The target is a MerR family transcriptional regulator from Bacteroidales.

Target sequence: MDKAIEKIRFSHATRKYKYPVFEGRELIDQKTLAKMAGVSRQTVARWEELGFISRSDIGLSGNKYFVIKEVVSQLERLKDVK

Starting antibody Fv, numbered sequentially along each chain: VH: EVQLLESGGRLVQPGGSLTLSCAASGFTSSDPVSSWLRQAPGKGLEWVSGIVSRRGSTYYAASVKGRFTISRDNSKNTLYLQMNSLTADDTAVYYCAKETRTDGFYIFIDYWGQGTLVTVSS VL: DIQMTQSPSTLSASVGDRVNITCRASQSIESDLAWYQQKPGKAPKFLMYKASTLHTGVPSRFSGSGSGTEFTLTISSLQPDDFATYYCQHDPGFPYTFGQGTKVEIK

In silico complex, binder last:
Amino acid sequence: MDKAIEKIRFSHATRKYKYPVFEGRELIDQKTLAKMAGVSRQTVARWEELGFISRSDIGLSGNKYFVIKEVVSQLERLKDVK
Amino acid sequence: EVQLLESGGRLVQPGGSLTLSCAASGFTSSDPVSSWLRQAPGKGLEWVSGIVSRRGSTYYAASVKGRFTISRDNSKNTLYLQMNSLTADDTAVYYCAKETRTDGFYIFIDYWGQGTLVTVSS
Amino acid sequence: DIQMTQSPSTLSASVGDRVNITCRASQSIESDLAWYQQKPGKAPKFLMYKASTLHTGVPSRFSGSGSGTEFTLTISSLQPDDFATYYCQHDPGFPYTFGQGTKVEIK
């Protein structure tokens, strides 16, 4: 049962959180992603360390962000292999 | 089904070197981490080293960093541990292990080999 | 690095007893703790993660509690299959750290 992807999708679809949009992409920091996925910030950091997800090269003010659509796609692809 | 078999453990002099191998079946490129752990006689578990499949990054316990090197050959489905500058404290049964993930993308050590004994003694 | 300390080191118990094993982290790890079981001559078996979430197939007599720095593994009614050494582990993150183990022996 893949609760993290469902939680991200639900939070995204219901617009529960506010996130910047840059070049048509919805950007999300580690803190907000953790809240959307229902996991700790350390768990999100672990996903990044393991290569399950990665930040986009598109940044605002020098910061690198996750892109919500890319995160969902990255996690869905791992689910298919498992 | 994942199956793991370690080999290469033997008696080695202090200061010596040794390479352990772990033959694996059922590995996929999406498996998150391959690891080496050890257990000294009568002692608890100690994680030694890990390699992250998707990034190729390697990690080491402080006790072995600079002396041990983990590597992987995906074409042979084989995990290696090169051990240098061995001391008596390195005497243990060494296990290769495969980590898998839960549906919530937490990882845990799921599969273990039977172990191979390394003895470092004069 | 986060150090994990278990107590007691050894625990003698009878079948049917309620058993508690404690694990303490050197700093707060929130609920990022896993438990493993190891029987003599066998590889360890994963029991639970996130301090209290049981892995598939683990009997319901096993439960976990705690957060921050102090955690407890409880076996509500000890069975013959439960005599083993139990390890806590800080999860997630490299390097992995295990507690030193708690051996549960037959009384």

The structures and binding effects described here, however plausible, are computed rather than measured.

Q: How does heavy-chain p.Arg55Lys compare with the starting design?

A: It is predicted to outperform it and becomes the current lead. In CDR-H2, arginine rests against target Gly51 and hydrogen-bonds to the backbone of target Glu48. Lysine keeps the charge and the Gly51 contact but drops the bond, and heavy-chain Tyr106 leaves target Thr43. These losses do not explain the gain.

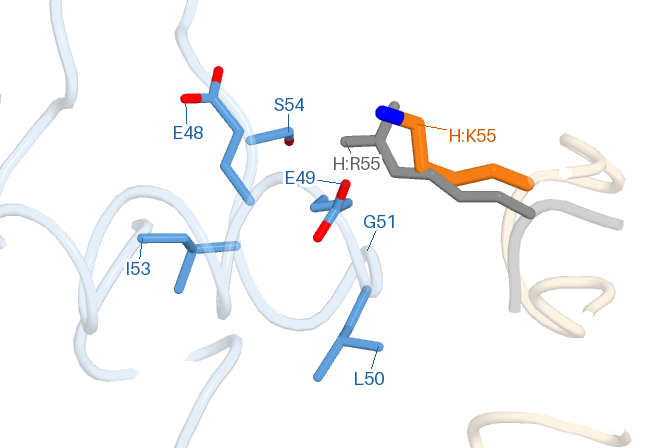
Heavy-chain p.Arg55Lys near target Glu48 and Gly51, with the old side chain gray, the new one orange and target residues blue. The close-ups each come from a single predicted structure, whose polar contacts are dashed; the text follows the consensus of the predictions, so the two can differ.

Q: Is binding tighter or looser after light-chain p.Gly93Arg?

A: Neither, by prediction, so the lead stands. This CDR-L3 glycine only grazes target Arg46 and Glu49. Arginine lies along that helix, hydrogen-bonding to target Gln42 and forming a salt bridge with Glu49, while the light-chain Pro92 backbone bonds to target Arg46. The cost of ordering a long side chain may offset the new contacts.

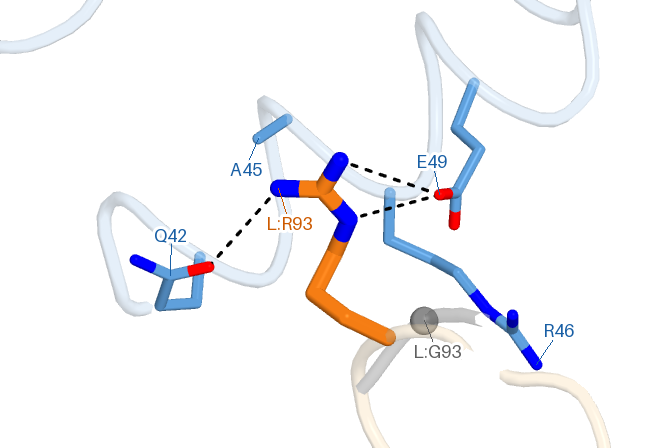
Light-chain p.Gly93Arg with target Gln42, Ala45, Arg46 and Glu49.

Q: Does combining heavy-chain p.Ile107Val and p.Asp110Asn with light-chain p.Gly93Arg leave binding intact?

A: Yes, predicted binding improves, and all three mutations join the lead. In CDR-H3, the smaller Val107 stays against target Leu50 and Phe52 but releases Arg46, while position 110 has no lasting target contact before or after. Light-chain Arg93 again pairs with target Glu49. It made little difference alone, and no single mutation can take the credit here.

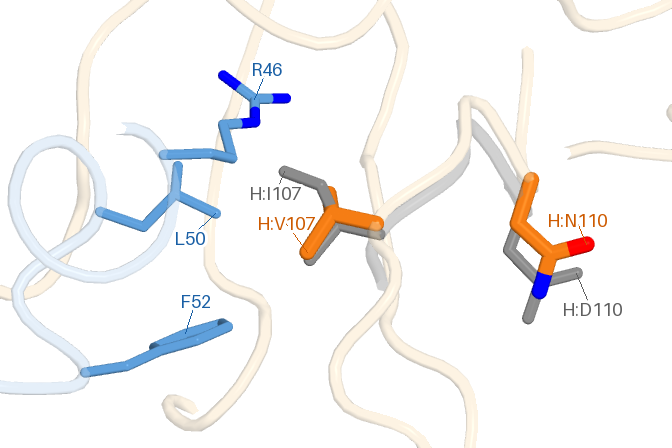
Heavy-chain p.Ile107Val and p.Asp110Asn with target Arg46, Leu50 and Phe52.

Q: How does a variant with light-chain p.Asp32Asn, p.Thr53Ile and p.Asp91Ser compare with the current lead?

A: It is predicted to fall far short and is dropped. Position 32 in CDR-L1 loses its faint contact with target Ser40 and Gln42, position 53 in CDR-L2 stays off the target, and position 91 in CDR-L3 still skims target Arg46. Removing two negative charges may weaken attraction to the Arg46 region, but the mutations' effects cannot be separated.

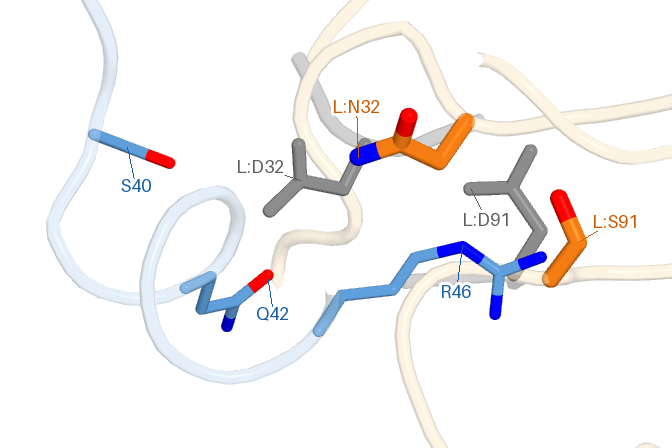
Light-chain p.Asp32Asn and p.Asp91Ser with target Ser40, Gln42 and Arg46.

Q: Tighter or looser after heavy-chain p.Phe105Leu?

A: Modelled binding is about the same, and phenylalanine stays. Its ring extends from CDR-H3 over a largely hydrophobic target patch that includes Ile5, Trp47, Phe52, Leu75 and Leu78. Leucine reaches only Trp47 and Leu75, which suggests that partial nonpolar coverage is enough.

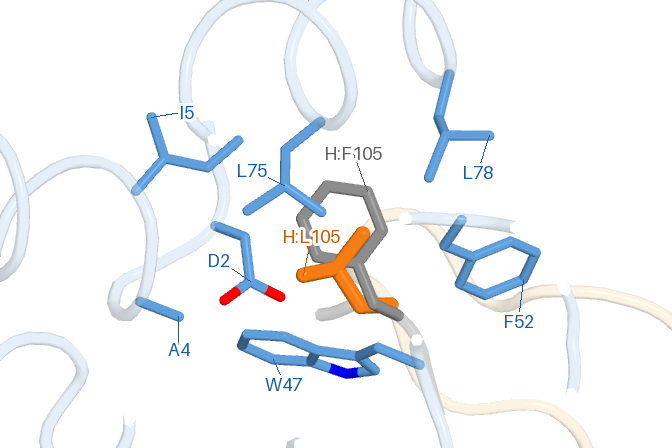
Heavy-chain p.Phe105Leu with target Ile5, Trp47, Phe52, Leu75 and Leu78.

Q: Does heavy-chain p.Val52Phe leave binding intact?

A: No, predicted binding is severely impaired, so valine remains. This CDR-H2 residue sits against target Leu50. With phenylalanine, the antibody cannot be placed reliably on the target, perhaps because the ring is too large for the space.

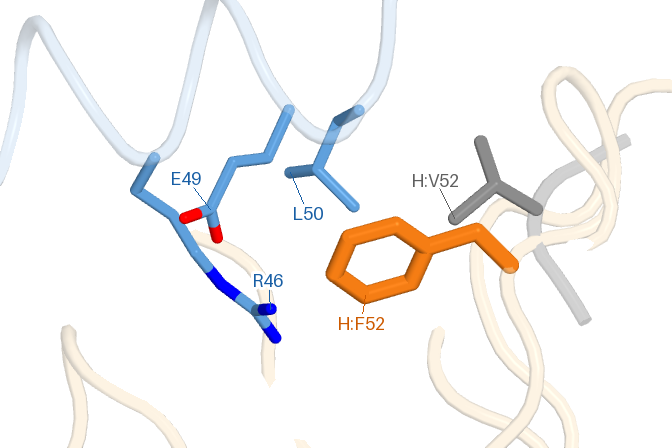
Heavy-chain p.Val52Phe with target Arg46, Glu49 and Leu50.

Q: How does heavy-chain p.Thr100Ser fare against the current lead?

A: It is expected to match the lead and is not adopted. Neither residue at this CDR-H3 position steadily touches the target, so the lost methyl group probably matters little.

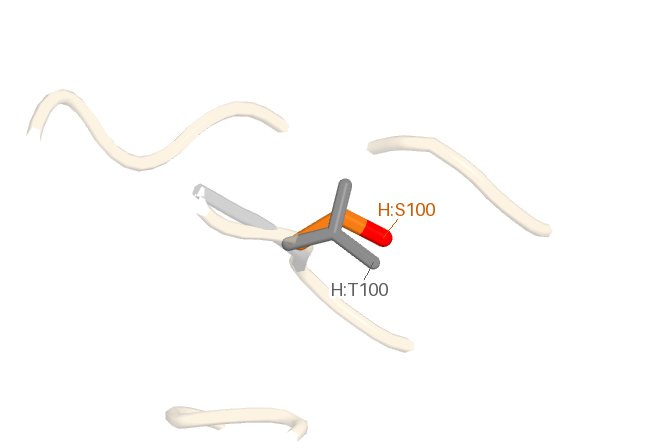
Heavy-chain p.Thr100Ser, with no target residue close enough to draw.

Q: Does light-chain p.Asp91Tyr tighten or loosen binding?

A: It loosens predicted binding, and aspartate is kept. Both residues only brush target Arg46, but light-chain Arg93 stops packing against target Glu49. Gains elsewhere, including heavy-chain Tyr106 against target Thr43, do not appear to compensate. Added bulk or the loss of negative charge near Arg46 may be responsible.

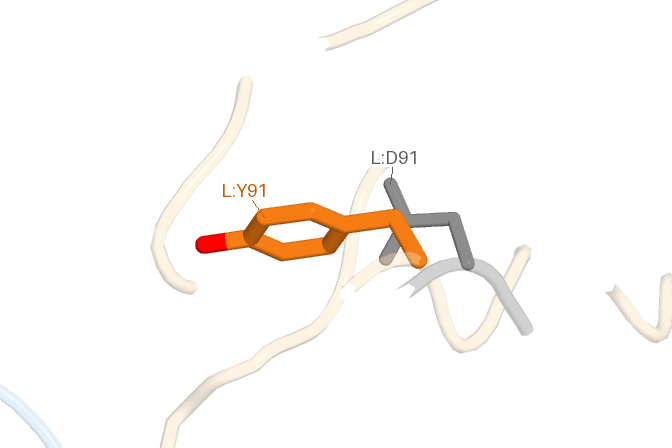
Light-chain p.Asp91Tyr, with no target residue near enough to show.

Q: Is binding preserved with light-chain p.Phe94Asp?

A: No, it is predicted to be far weaker, and the lead is unchanged. The CDR-L3 phenylalanine lies against target Glu49, whereas the variant yields no trustworthy arrangement of the complex. Aspartate plausibly removes a packing surface while setting one negative charge beside another.

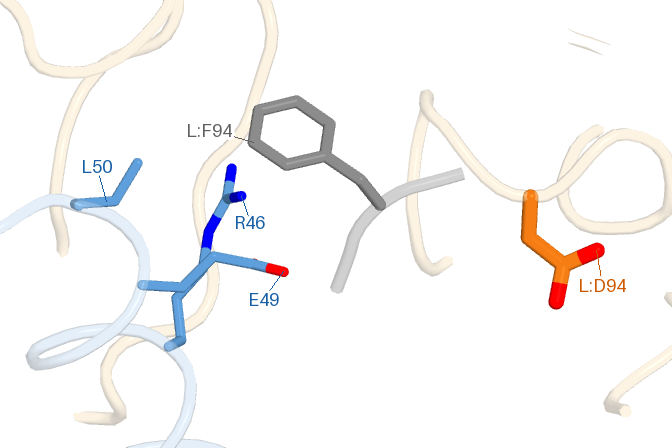
Light-chain p.Phe94Asp laid onto the earlier design's pose, with target Arg46, Glu49 and Leu50.

Q: How does heavy-chain p.Arg54Leu compare with the current lead?

A: The two are predicted to be about level, and arginine stays. Leucine preserves this CDR-H2 position's packing against target Gly51 and Phe52 but cannot hydrogen-bond to the Gly51 backbone. That bond and the positive charge both seem dispensable.

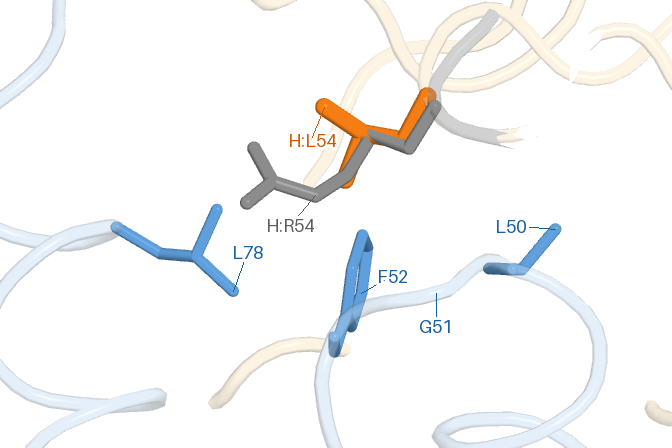
Heavy-chain p.Arg54Leu with target Leu50, Gly51, Phe52 and Leu78.

Q: Tighter or looser after light-chain p.Phe94Val?

A: Looser, by prediction, so the variant is set aside. Valine meets target Arg46 instead of Glu49, and neighbouring light-chain Arg93 loses its packing along that helix. Together with the aspartate result, this suggests that nonpolar character helps at position 94, but that a small side chain cannot replace the ring.

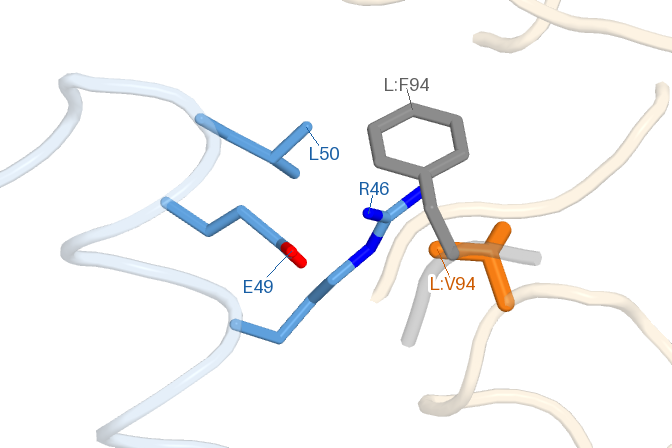
Light-chain p.Phe94Val with target Arg46, Glu49 and Leu50.

Q: Does heavy-chain p.Glu99Asp leave binding intact?

A: Yes, computed binding is essentially untouched, and the lead stands. Shortening this CDR-H3 acid breaks its salt bridge with target Arg46. Either the bridge contributes little or new contacts compensate, such as a backbone hydrogen bond from heavy-chain Phe105 to target Trp47.

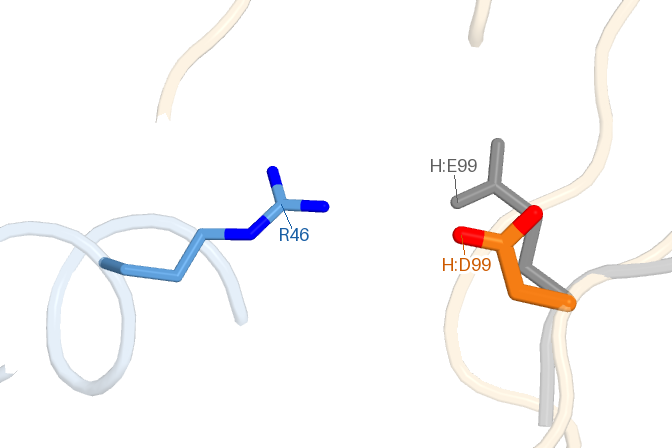
Heavy-chain p.Glu99Asp with target Arg46.

Q: How does light-chain p.Arg93Tyr fare against the current lead?

A: It is predicted to do far worse, so arginine is retained. Arginine covers target Ala45, Arg46 and Glu49 and forms a salt bridge with the last, whereas tyrosine hardly engages the helix. Losing the charge pair may contribute, but glycine matched arginine in an earlier design, so a poorly accommodated ring may also matter.

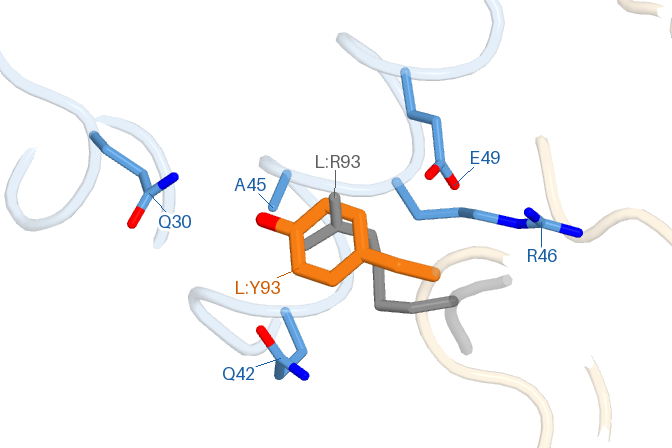
Light-chain p.Arg93Tyr with target Gln42, Ala45, Arg46 and Glu49.

Q: Is binding tighter or looser after light-chain p.Pro92Ala?

A: Predicted binding is tighter, and this variant becomes the current lead. Proline's backbone hydrogen bond to target Arg46 gives way to glancing contact with Gln42 and Arg46. In CDR-L1, however, the light-chain Ile29 backbone now bonds to target Gln42, and light-chain Glu30 bonds to target Ser40. Some heavy-chain contacts lapse, including the Glu99 salt bridge. Removing the rigid proline from CDR-L3 may let the light chain settle more favorably.

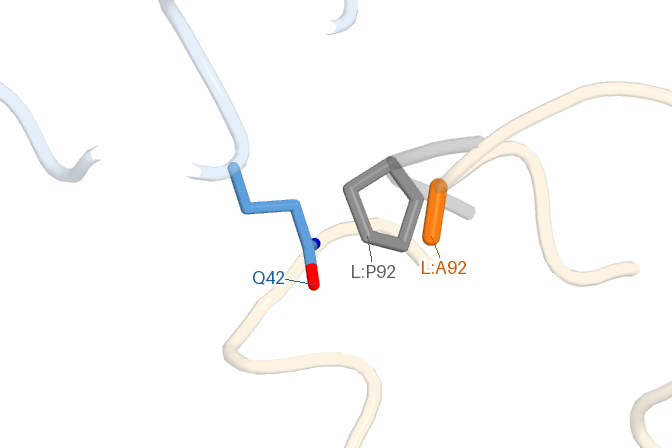
Light-chain p.Pro92Ala with target Gln42.

Q: Does light-chain p.Asp32Lys leave binding intact?

A: No, predicted binding falls sharply, and aspartate stays. In the current lead it hydrogen-bonds to target Gln42, while lysine finds no steady partner. The antibody shifts, separating light-chain Ile29 from target Gln42 and heavy-chain Val107 from target Phe52. A longer, oppositely charged side chain probably disrupts this polar network.

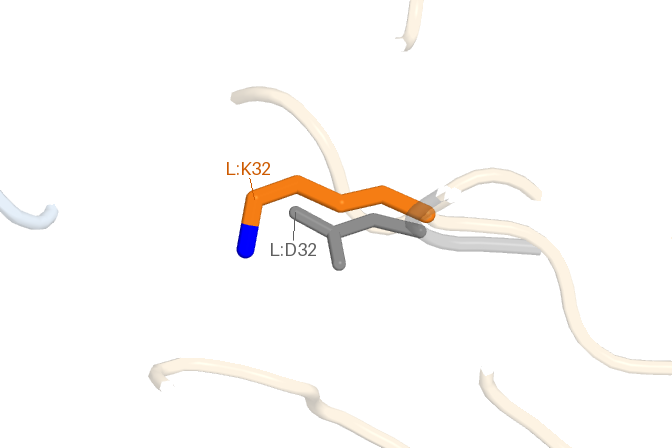
Light-chain p.Asp32Lys, with the old binder laid onto the new pose and no target residue close enough to draw.

Q: Which design comes out best overall?

A: It carries heavy-chain p.Arg55Lys, p.Ile107Val and p.Asp110Asn with light-chain p.Pro92Ala and p.Gly93Arg. It is predicted to be far better than the start, with moderate confidence in its modelled interface.

Final sequence: VH: EVQLLESGGRLVQPGGSLTLSCAASGFTSSDPVSSWLRQAPGKGLEWVSGIVSRKGSTYYAASVKGRFTISRDNSKNTLYLQMNSLTADDTAVYYCAKETRTDGFYVFINYWGQGTLVTVSS VL: DIQMTQSPSTLSASVGDRVNITCRASQSIESDLAWYQQKPGKAPKFLMYKASTLHTGVPSRFSGSGSGTEFTLTISSLQPDDFATYYCQHDARFPYTFGQGTKVEIK

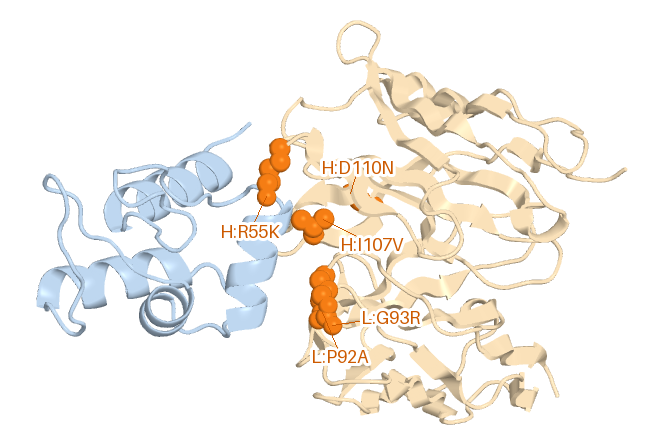
The final complex, with the target pale blue, the binder pale orange and side chains that differ from the start as orange spheres.

Q: What does this target want from a binder?

A: The predictions favor nonpolar heavy-chain packing over target Trp47, Leu50, Phe52, Leu75 and Leu78: compact residues at 52 and 107, and phenylalanine or leucine at 105. Heavy-chain Pro32 and Arg101 also touch this patch but are untested. Beside target Gly51, heavy-chain 54 accepts arginine or leucine, and 55 does better with lysine than arginine.

Along target Ser40, Gln42, Arg46 and Glu49, they favor light-chain hydrogen bonds from Ile29, Glu30 and Asp32, with aspartate at 91, alanine at 92 and phenylalanine at 94. Light-chain 93 prefers arginine to tyrosine, although its salt bridge is not a steady feature of the final model.

They argue against bulky rings at heavy-chain 52 or light-chain 91 and 93, lysine at light-chain 32, and a small or acidic residue at light-chain 94. Extra contacts alone do not guarantee better predicted binding.